Interviewer: The target is a bacterial YCII-related domain-containing protein.

Target sequence: MPFCHVAITAAPDYLTRRAQHRDAHLARLMALRASGFVVGGGPAPDGKTADIFYRVPDPPDIARVVEEDPYFKGGVWTAYTPAVFDQFLEPWRQPPLVIDGSRAATIVEGRAADADMADFALVEARGAGRLLFGGFFPGGRTLAVMASADAAEAVGGLAETGFWEGQSLTARPWLYVL

Starting minibinder: MDPDEEFEAKVVSRVRAGDPEFLEALRIVARVVLRAAEAGTDDLPTPATRSLSRVLRRRAGGGDLAAVTRDLLEALR

The predicted pose of the binder on its target:
């Protein structure tokens, strides 16, 4: 079953634009999550970007799914880049909706040098609660949503294994809304 | 060294070290291989599941992959 990461760019004035669309946007995301079509979502703390993780049986449908969102229709979202995971470790549970910024995480991206052992490292991290969800794109690129809001801790947990290419790991702050 | 032999050596080394997080991860990966073998599919979703399947097929020597995988899971109890 295909899982898709969508990296989203928000309008410069997104705070003004989202006010009238936010309830419908959140309601739609919660409905999609209840139906199994959204597995995670949230913005960067600065609100200029967002990341949504969809489960879409037919990847060509991702454009329609994103463009039907009230934020896209209302101009809150101005651009998006989808990427289909080769392999995806799903979140253990659907957490409650948190919209006050209190559930911070870190998105760590990189390139696996030893894909098999990096795979074990992600499974270990998920079992230990250090990884919330994430996986592999084609060509050995990884995206890991790490539970720690401390970028150095989040990157270090993967870097110290030695299974990622040196200096390929990057971190960015993320708010885990749903 | 053959990549599958290298993978197997790394797994064996981690098992011998007895790290509980790794052993649980190995059990999870092995259960995915087992379910695929029982369903008669080669649809394995992750690098470690594909490599483990290849290694276990070699050990099965033309025999039953599911049986060898069950033996591994029993040994990891």
């Amino acid at each position: 079953m295909p899982f898709c990461h969508v990296a989203i760019t928000a309008a410069p004035d997104y705070l003004t634009r989202r006010a009238q669309h936010r309830d419908a946007h959140l309601a739609r995301l919660m409905a999609l999550r209840a139906s199994g079509f959204v597995v995670g979502g949230g913005p960067a703390p600065d609100g200029k970007t967002a990341d949504i993780f969809y489960r879409v049986p037919d990847p060509p449908d991702i454009a329609r799914v994103v463009e039907e969102d009230p934020y896209f229709k209302g101009g809150v979202w101005t651009a998006y880049t989808p990427a289909v995971f080769d392999q995806f470790l799903e979140p253990w549970r659907q957490p409650p909706l948190v919209i006050d910024g209190s559930r911070a995480a870190t998105i760590v991206e990189g390139r696996a040098a030893d894909a098999d052992m990096a795979d074990f490292a992600l499974v270990e991290a998920r079992g230990a609660g250090r990884l919330l969800f994430g996986g592999f794109f084609p060509g050995g690129r990884t995206l890991a949503v790490m539970a720690s809001a401390d970028a150095a801790e989040a990157v270090g947990g993967l870097a110290e294994t030695g299974f990622w290419e040196g200096q390929s790991l990057t971190a960015r702050p993320w708010l885990y809304v749903l | 060294m053959d990549p599958d032999e290298e993978f197997e050596a790394k797994v064996v080394s981690r098992v011998r070290a007895g790290d509980p997080e790794f052993l649980e991860a190995l059990r999870i990966v092995a259960r995915v291989v087992l379910r695929a073998a029982e369903a008669g599919t080669d649809d394995l979703p992750t690098p470690a599941t594909r490599s483990l399947s290849r290694v276990l097929r070699r050990r099965a020597g033309g025999g039953d992959l599911a049986a060898v995988t069950r033996d591994l899971l029993e040994a990891l109890r």

Designer: All structures and outcomes here are computed predictions, untested by experiment.

Interviewer: The binder's Lys10 forms a salt bridge with target Asp114 and rests against Met117. Does K10W improve the fit?

Designer: No, predicted binding worsens greatly, with no reliable pose. Tryptophan probably suffers from its bulk and lack of positive charge.

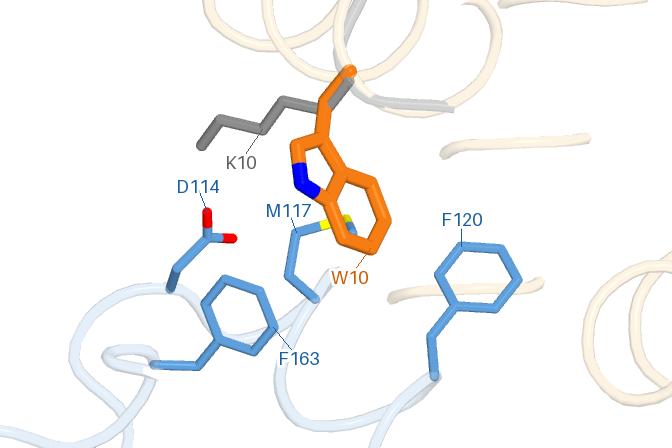
K10W overlaid on the parent pose near Asp114, Met117, Phe120 and Phe163, with the old side chain gray, the new orange and target residues blue. Here and below, any dashes link polar atoms that lie close in one sampled model; the text follows the consensus of the predictions, so the two can differ.

Interviewer: Binder Ala25 lies against target Val123 and Glu124, Pro45 grazes Asp86 and Gln87, and Arg50 makes no lasting contact. How does A25I/P45K/R50K change binding?

Designer: It sharply erodes predicted binding, leaving the placement uncertain. Isoleucine may crowd the target's helix, though the replacements aren't separable.

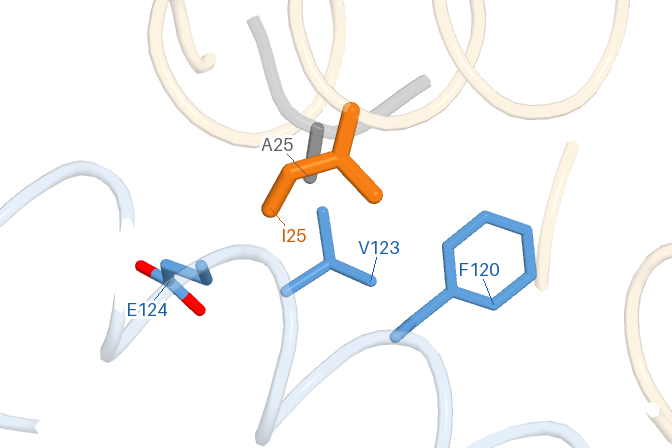
A25I beside target Phe120, Val123 and Glu124.

Interviewer: Binder Ala48 touches target Asp119 and Phe120, and its backbone hydrogen-bonds to Asp119. Where does A48I stand?

Designer: Far behind the parent sequence in the predictions, without a dependable pose. A branched side chain likely prevents the close approach that backbone bond needs.

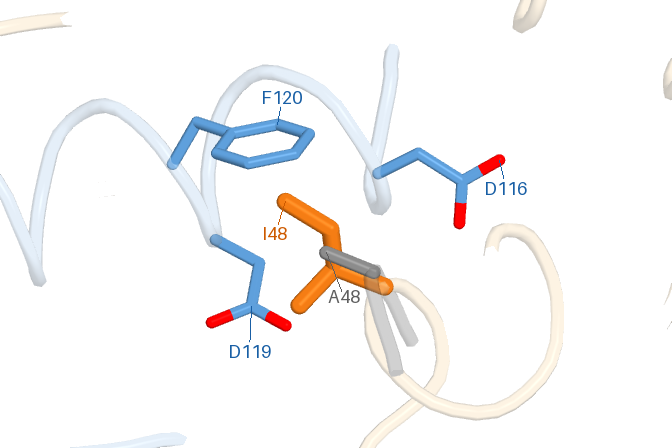
A48I overlaid on the parent pose near target Asp116, Asp119 and Phe120.

Interviewer: Binder Glu21 pairs with target Arg130 but sits near like-charged Glu124, while Thr46 touches Gln87 and Asp119, hydrogen-bonding to the latter. How does K10R/E21D/T46K fare, with Lys10's salt bridge also involved?

Designer: It is predicted to fare worse, and its pose is unclear. The first two replacements preserve charge but alter reach, and the third removes a hydroxyl. Any could matter.

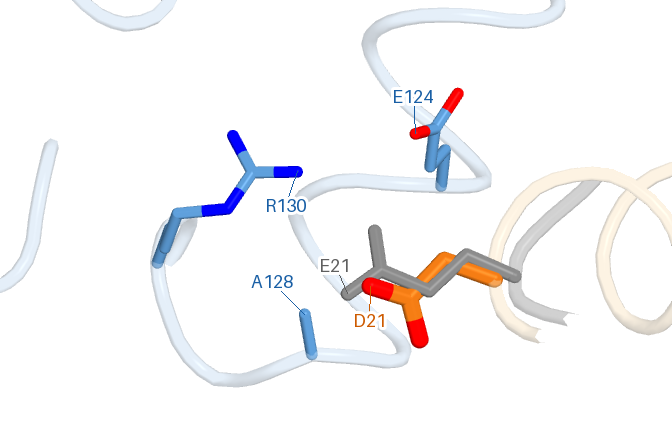
E21D beside target Glu124, Ala128 and Arg130.

Interviewer: Binder Arg14 forms a salt bridge with target Glu124. Does R14K improve complementarity?

Designer: No, predicted binding is about unchanged, so the parent sequence stays. Lysine leans on Met117 instead, and binder Thr46 loses its packing against Asp119. That salt bridge seems dispensable.

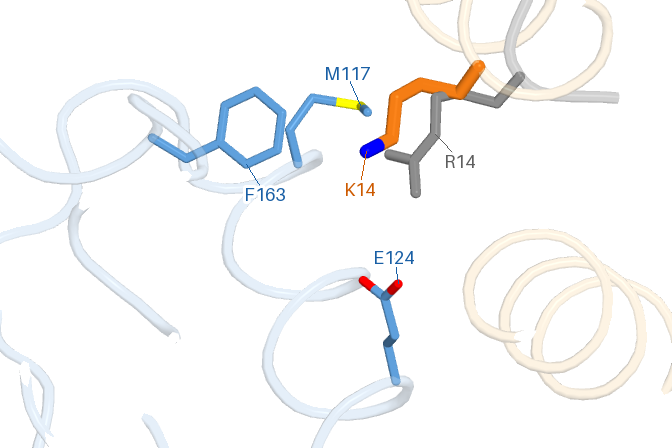
R14K beside target Met117, Glu124 and Phe163.

Interviewer: K10M/P45A/A48L changes the binder's partners for target Asp114, Gln87 and Asp119, respectively. What happens to binding?

Designer: Predicted binding drops steeply, and no clear pose emerges. Methionine cannot form a salt bridge and leucine may be too large, but neither is isolated.

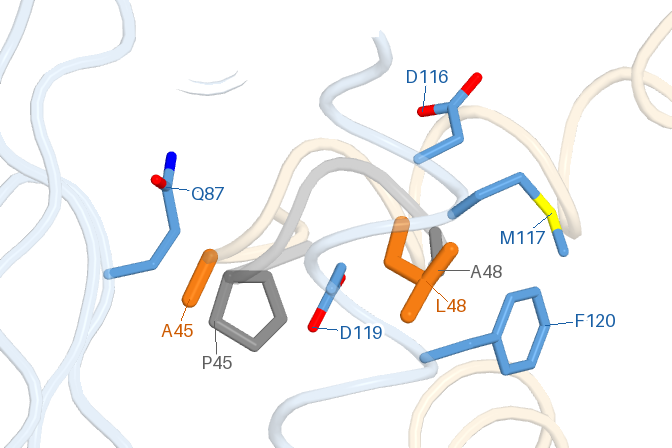
A48L and P45A overlaid on the parent pose near target Gln87, Asp116, Met117, Asp119 and Phe120.

Interviewer: Phe7, in the binder's first helix, rests on target Asp116 and Phe120. Where does F7L stand?

Designer: Far behind the parent sequence, the predictions say, with no trustworthy placement. Leucine is also hydrophobic, so the ring's size and flat face probably matter.

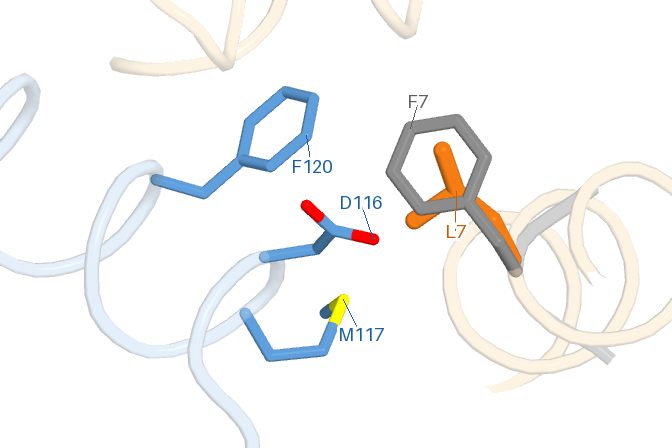
F7L beside target Asp116, Met117 and Phe120.

Interviewer: How does K10E/R14L/A48V fare? The original residues engage target Asp114, Glu124 and Asp119, respectively.

Designer: Much worse in the modelling, with an unresolved pose. Plausibly, glutamate repels Asp114 or valine crowds Asp119. Their shares, and leucine's, are unknown.

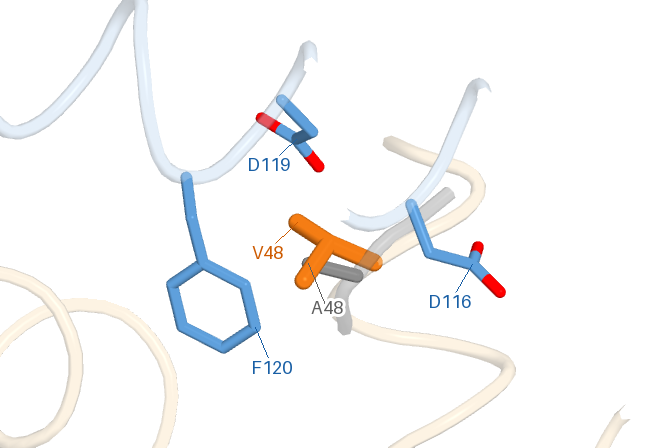
A48V overlaid on the parent pose near target Asp116, Asp119 and Phe120.

Interviewer: Binder Phe7 and Phe22 both touch target Phe120, Phe22 also meets Glu124, and Ser51 hydrogen-bonds to Asp116. Does F7K/F22L/S51M improve the fit?

Designer: No, expected binding worsens greatly, and the pose is uncertain. Losing both rings around Phe120 is a likely cause, although a hydroxyl goes too.

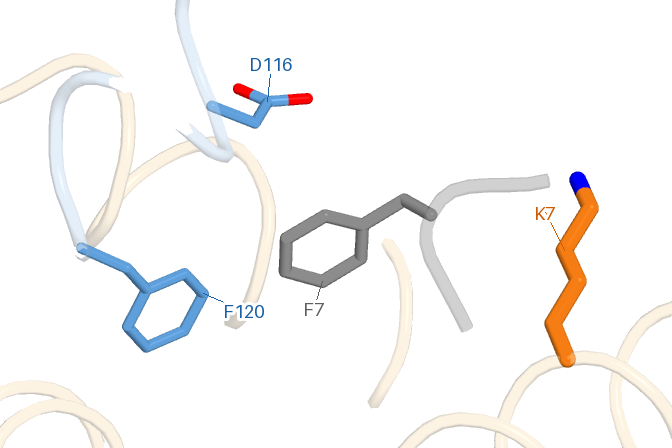
F7K overlaid on the parent pose near target Asp116 and Phe120.

Interviewer: Binder Val11 and Leu26 also lie against target Phe120, and Lys10 pairs with Asp114. How does K10M/V11A/L26V change binding?

Designer: It severely erodes predicted binding, giving no credible pose. Smaller side chains may leave gaps around Phe120, but the lost charge could suffice.

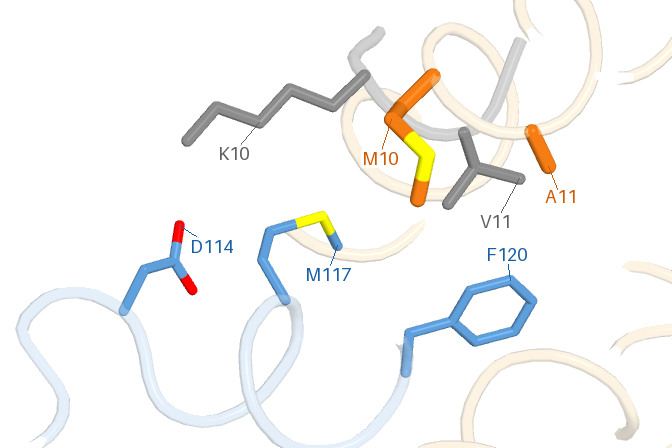
K10M and V11A beside target Asp114, Met117 and Phe120.

Interviewer: Thr46, in a binder loop, touches target Gln87 and Asp119 and hydrogen-bonds to Asp119. Where does T46S stand?

Designer: Ahead in the predictions, so it becomes the parent sequence. Serine keeps the hydrogen bond and the Gln87 contact but stops packing against Asp119. Shedding the methyl may ease the fit, though the contacts don't establish that.

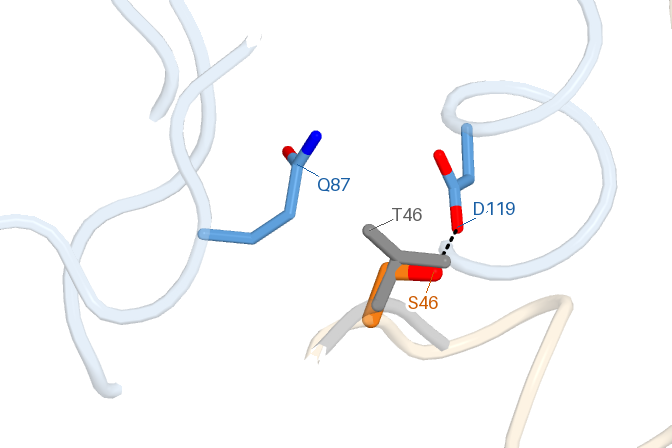
T46S beside target Gln87 and Asp119.

Interviewer: Binder Arg14 pairs with target Glu124, Ala25 meets Val123 and Glu124, and Val29 touches Phe120. How does R14L/A25L/V29N fare?

Designer: It is predicted to fare far worse, with no settled placement. Added bulk at 25 or a polar amide against Phe120 could be responsible, but nothing singles out one replacement.

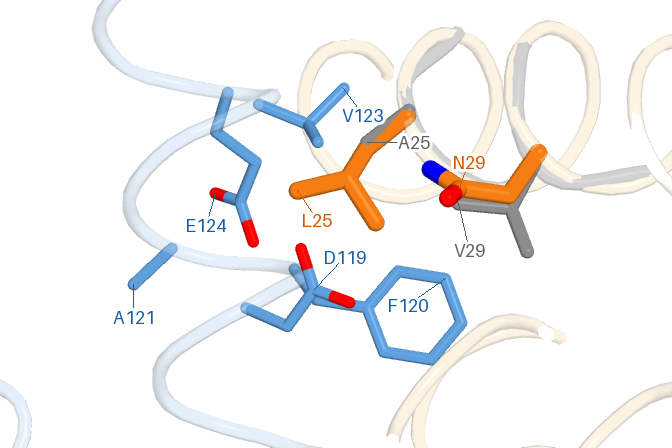
A25L and V29N overlaid on the parent pose near target Asp119, Phe120, Ala121, Val123 and Glu124.

Interviewer: Does F7L/R14K/S51D improve complementarity? The original residues contact target Phe120, Glu124 and Asp116, respectively.

Designer: No, computed binding worsens sharply, without a reliable pose. F7L was damaging alone and R14K roughly neutral, so the missing ring may explain it. Aspartate could also repel Asp116.

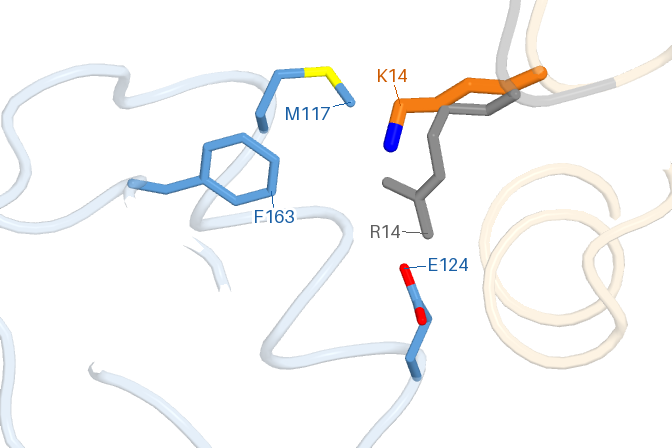
R14K overlaid on the parent pose near target Met117, Glu124 and Phe163.

Interviewer: Binder Ser51 hydrogen-bonds to target Asp116, while Leu56 and Ala67, in the third and fourth helices, make no sustained target contact. How does S51R/L56F/A67E change binding?

Designer: It greatly boosts predicted binding and becomes the parent sequence. Arg51 lies against Asp116 and forms a salt bridge with it, while Phe56 and Glu67 still lack steady contact. The pose shifts: binder Phe7 and Phe22 gain Met117, Phe7 and Val11 leave Phe120, and Arg14 trades Glu124 for Phe163. The new charge pair is an appealing explanation, but the other replacements could contribute through the binder's fold.

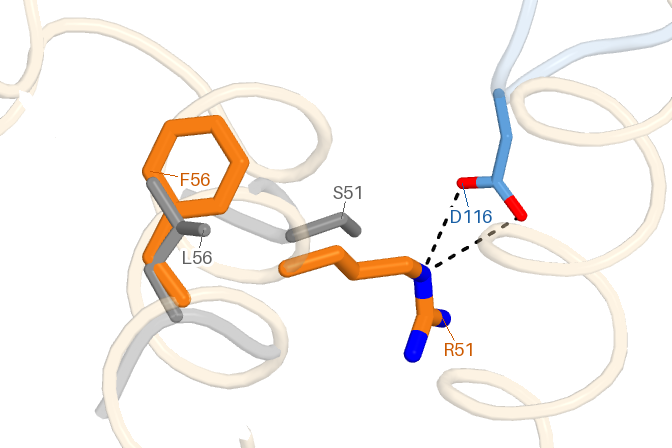
S51R and L56F with target Asp116, the old binder overlaid on the new pose.

Interviewer: In this pose, binder Lys10 still engages target Asp114 and Met117. Where does K10W stand now?

Designer: Far behind the parent sequence in the predictions, again with no dependable pose. The site apparently still suits a slender, positively charged side chain.

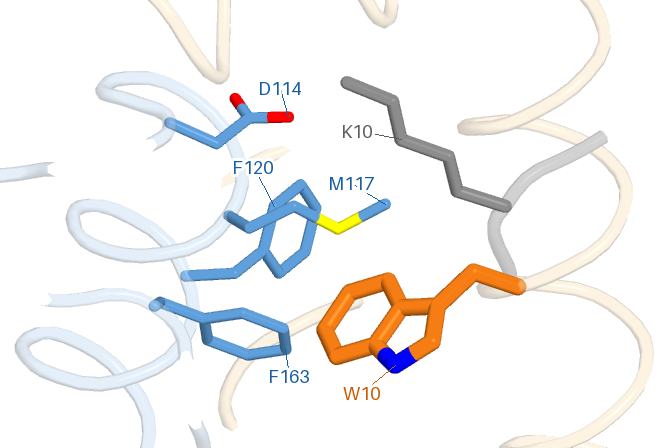
K10W beside target Asp114, Met117, Phe120 and Phe163.

Interviewer: Ile28, in the binder's second helix, now rests on target Glu124 and Gly127. How does I28A fare?

Designer: Much worse, as modelled. Alanine keeps Glu124 but loses Gly127. Binder Leu26, Val29 and Arg51 lose packing against Phe120, Glu124 and Asp116, respectively. Phe7 gains Phe120 and Phe22 gains Phe163, but binder Glu24 approaches like-charged Glu124. Isoleucine probably fills the space beside glycine and steadies the whole arrangement.

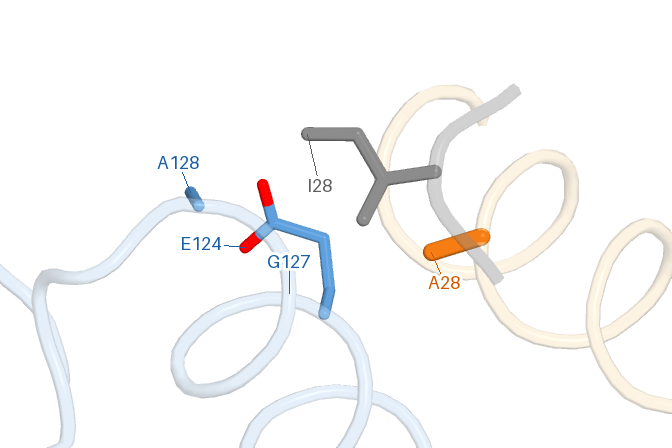
I28A beside target Glu124, Gly127 and Ala128.

Interviewer: Which design comes out best overall?

Designer: T46S/S51R/L56F/A67E, predicted to bind far better than the starting design, with a confidently modelled interface.

Its sequence: MDPDEEFEAKVVSRVRAGDPEFLEALRIVARVVLRAAEAGTDDLPSPATRRLSRVFRRRAGGGDLAEVTRDLLEALR

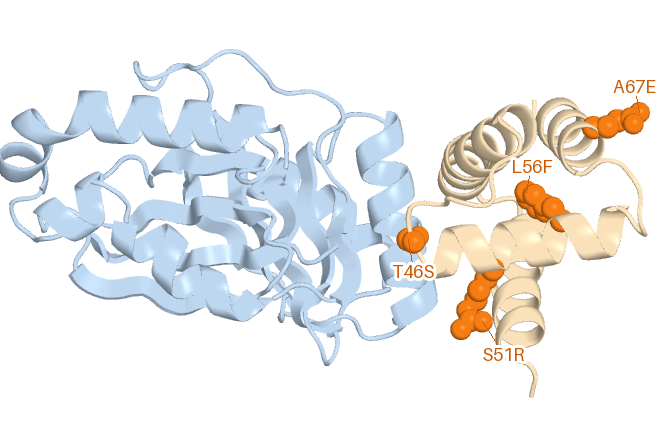
The final complex, target pale blue and binder pale orange, with side chains differing from the start as orange spheres.

Interviewer: What does this target want from a binder?

Designer: The predictions favor hydrophobic cover along the target helix bearing Met117, Phe120 and Val123, supplied by binder Phe7, Phe22, Ala25, Leu26 and Val29, with Ile28 reaching Gly127. Polar partners meet the target's aspartates: Lys10 for Asp114, Arg51 for Asp116, and Ser46's hydroxyl and Ala48's backbone for Asp119. Position 14 accepted lysine or arginine in the starting pose.

The single replacements argue against shrinking Phe7 or Ile28, putting tryptophan at 10, or adding bulk at 48. Less certainly, since the evidence comes from combined replacements, the predictions favor keeping 25 small, 29 nonpolar, and negative charge away from Asp114 and Asp116.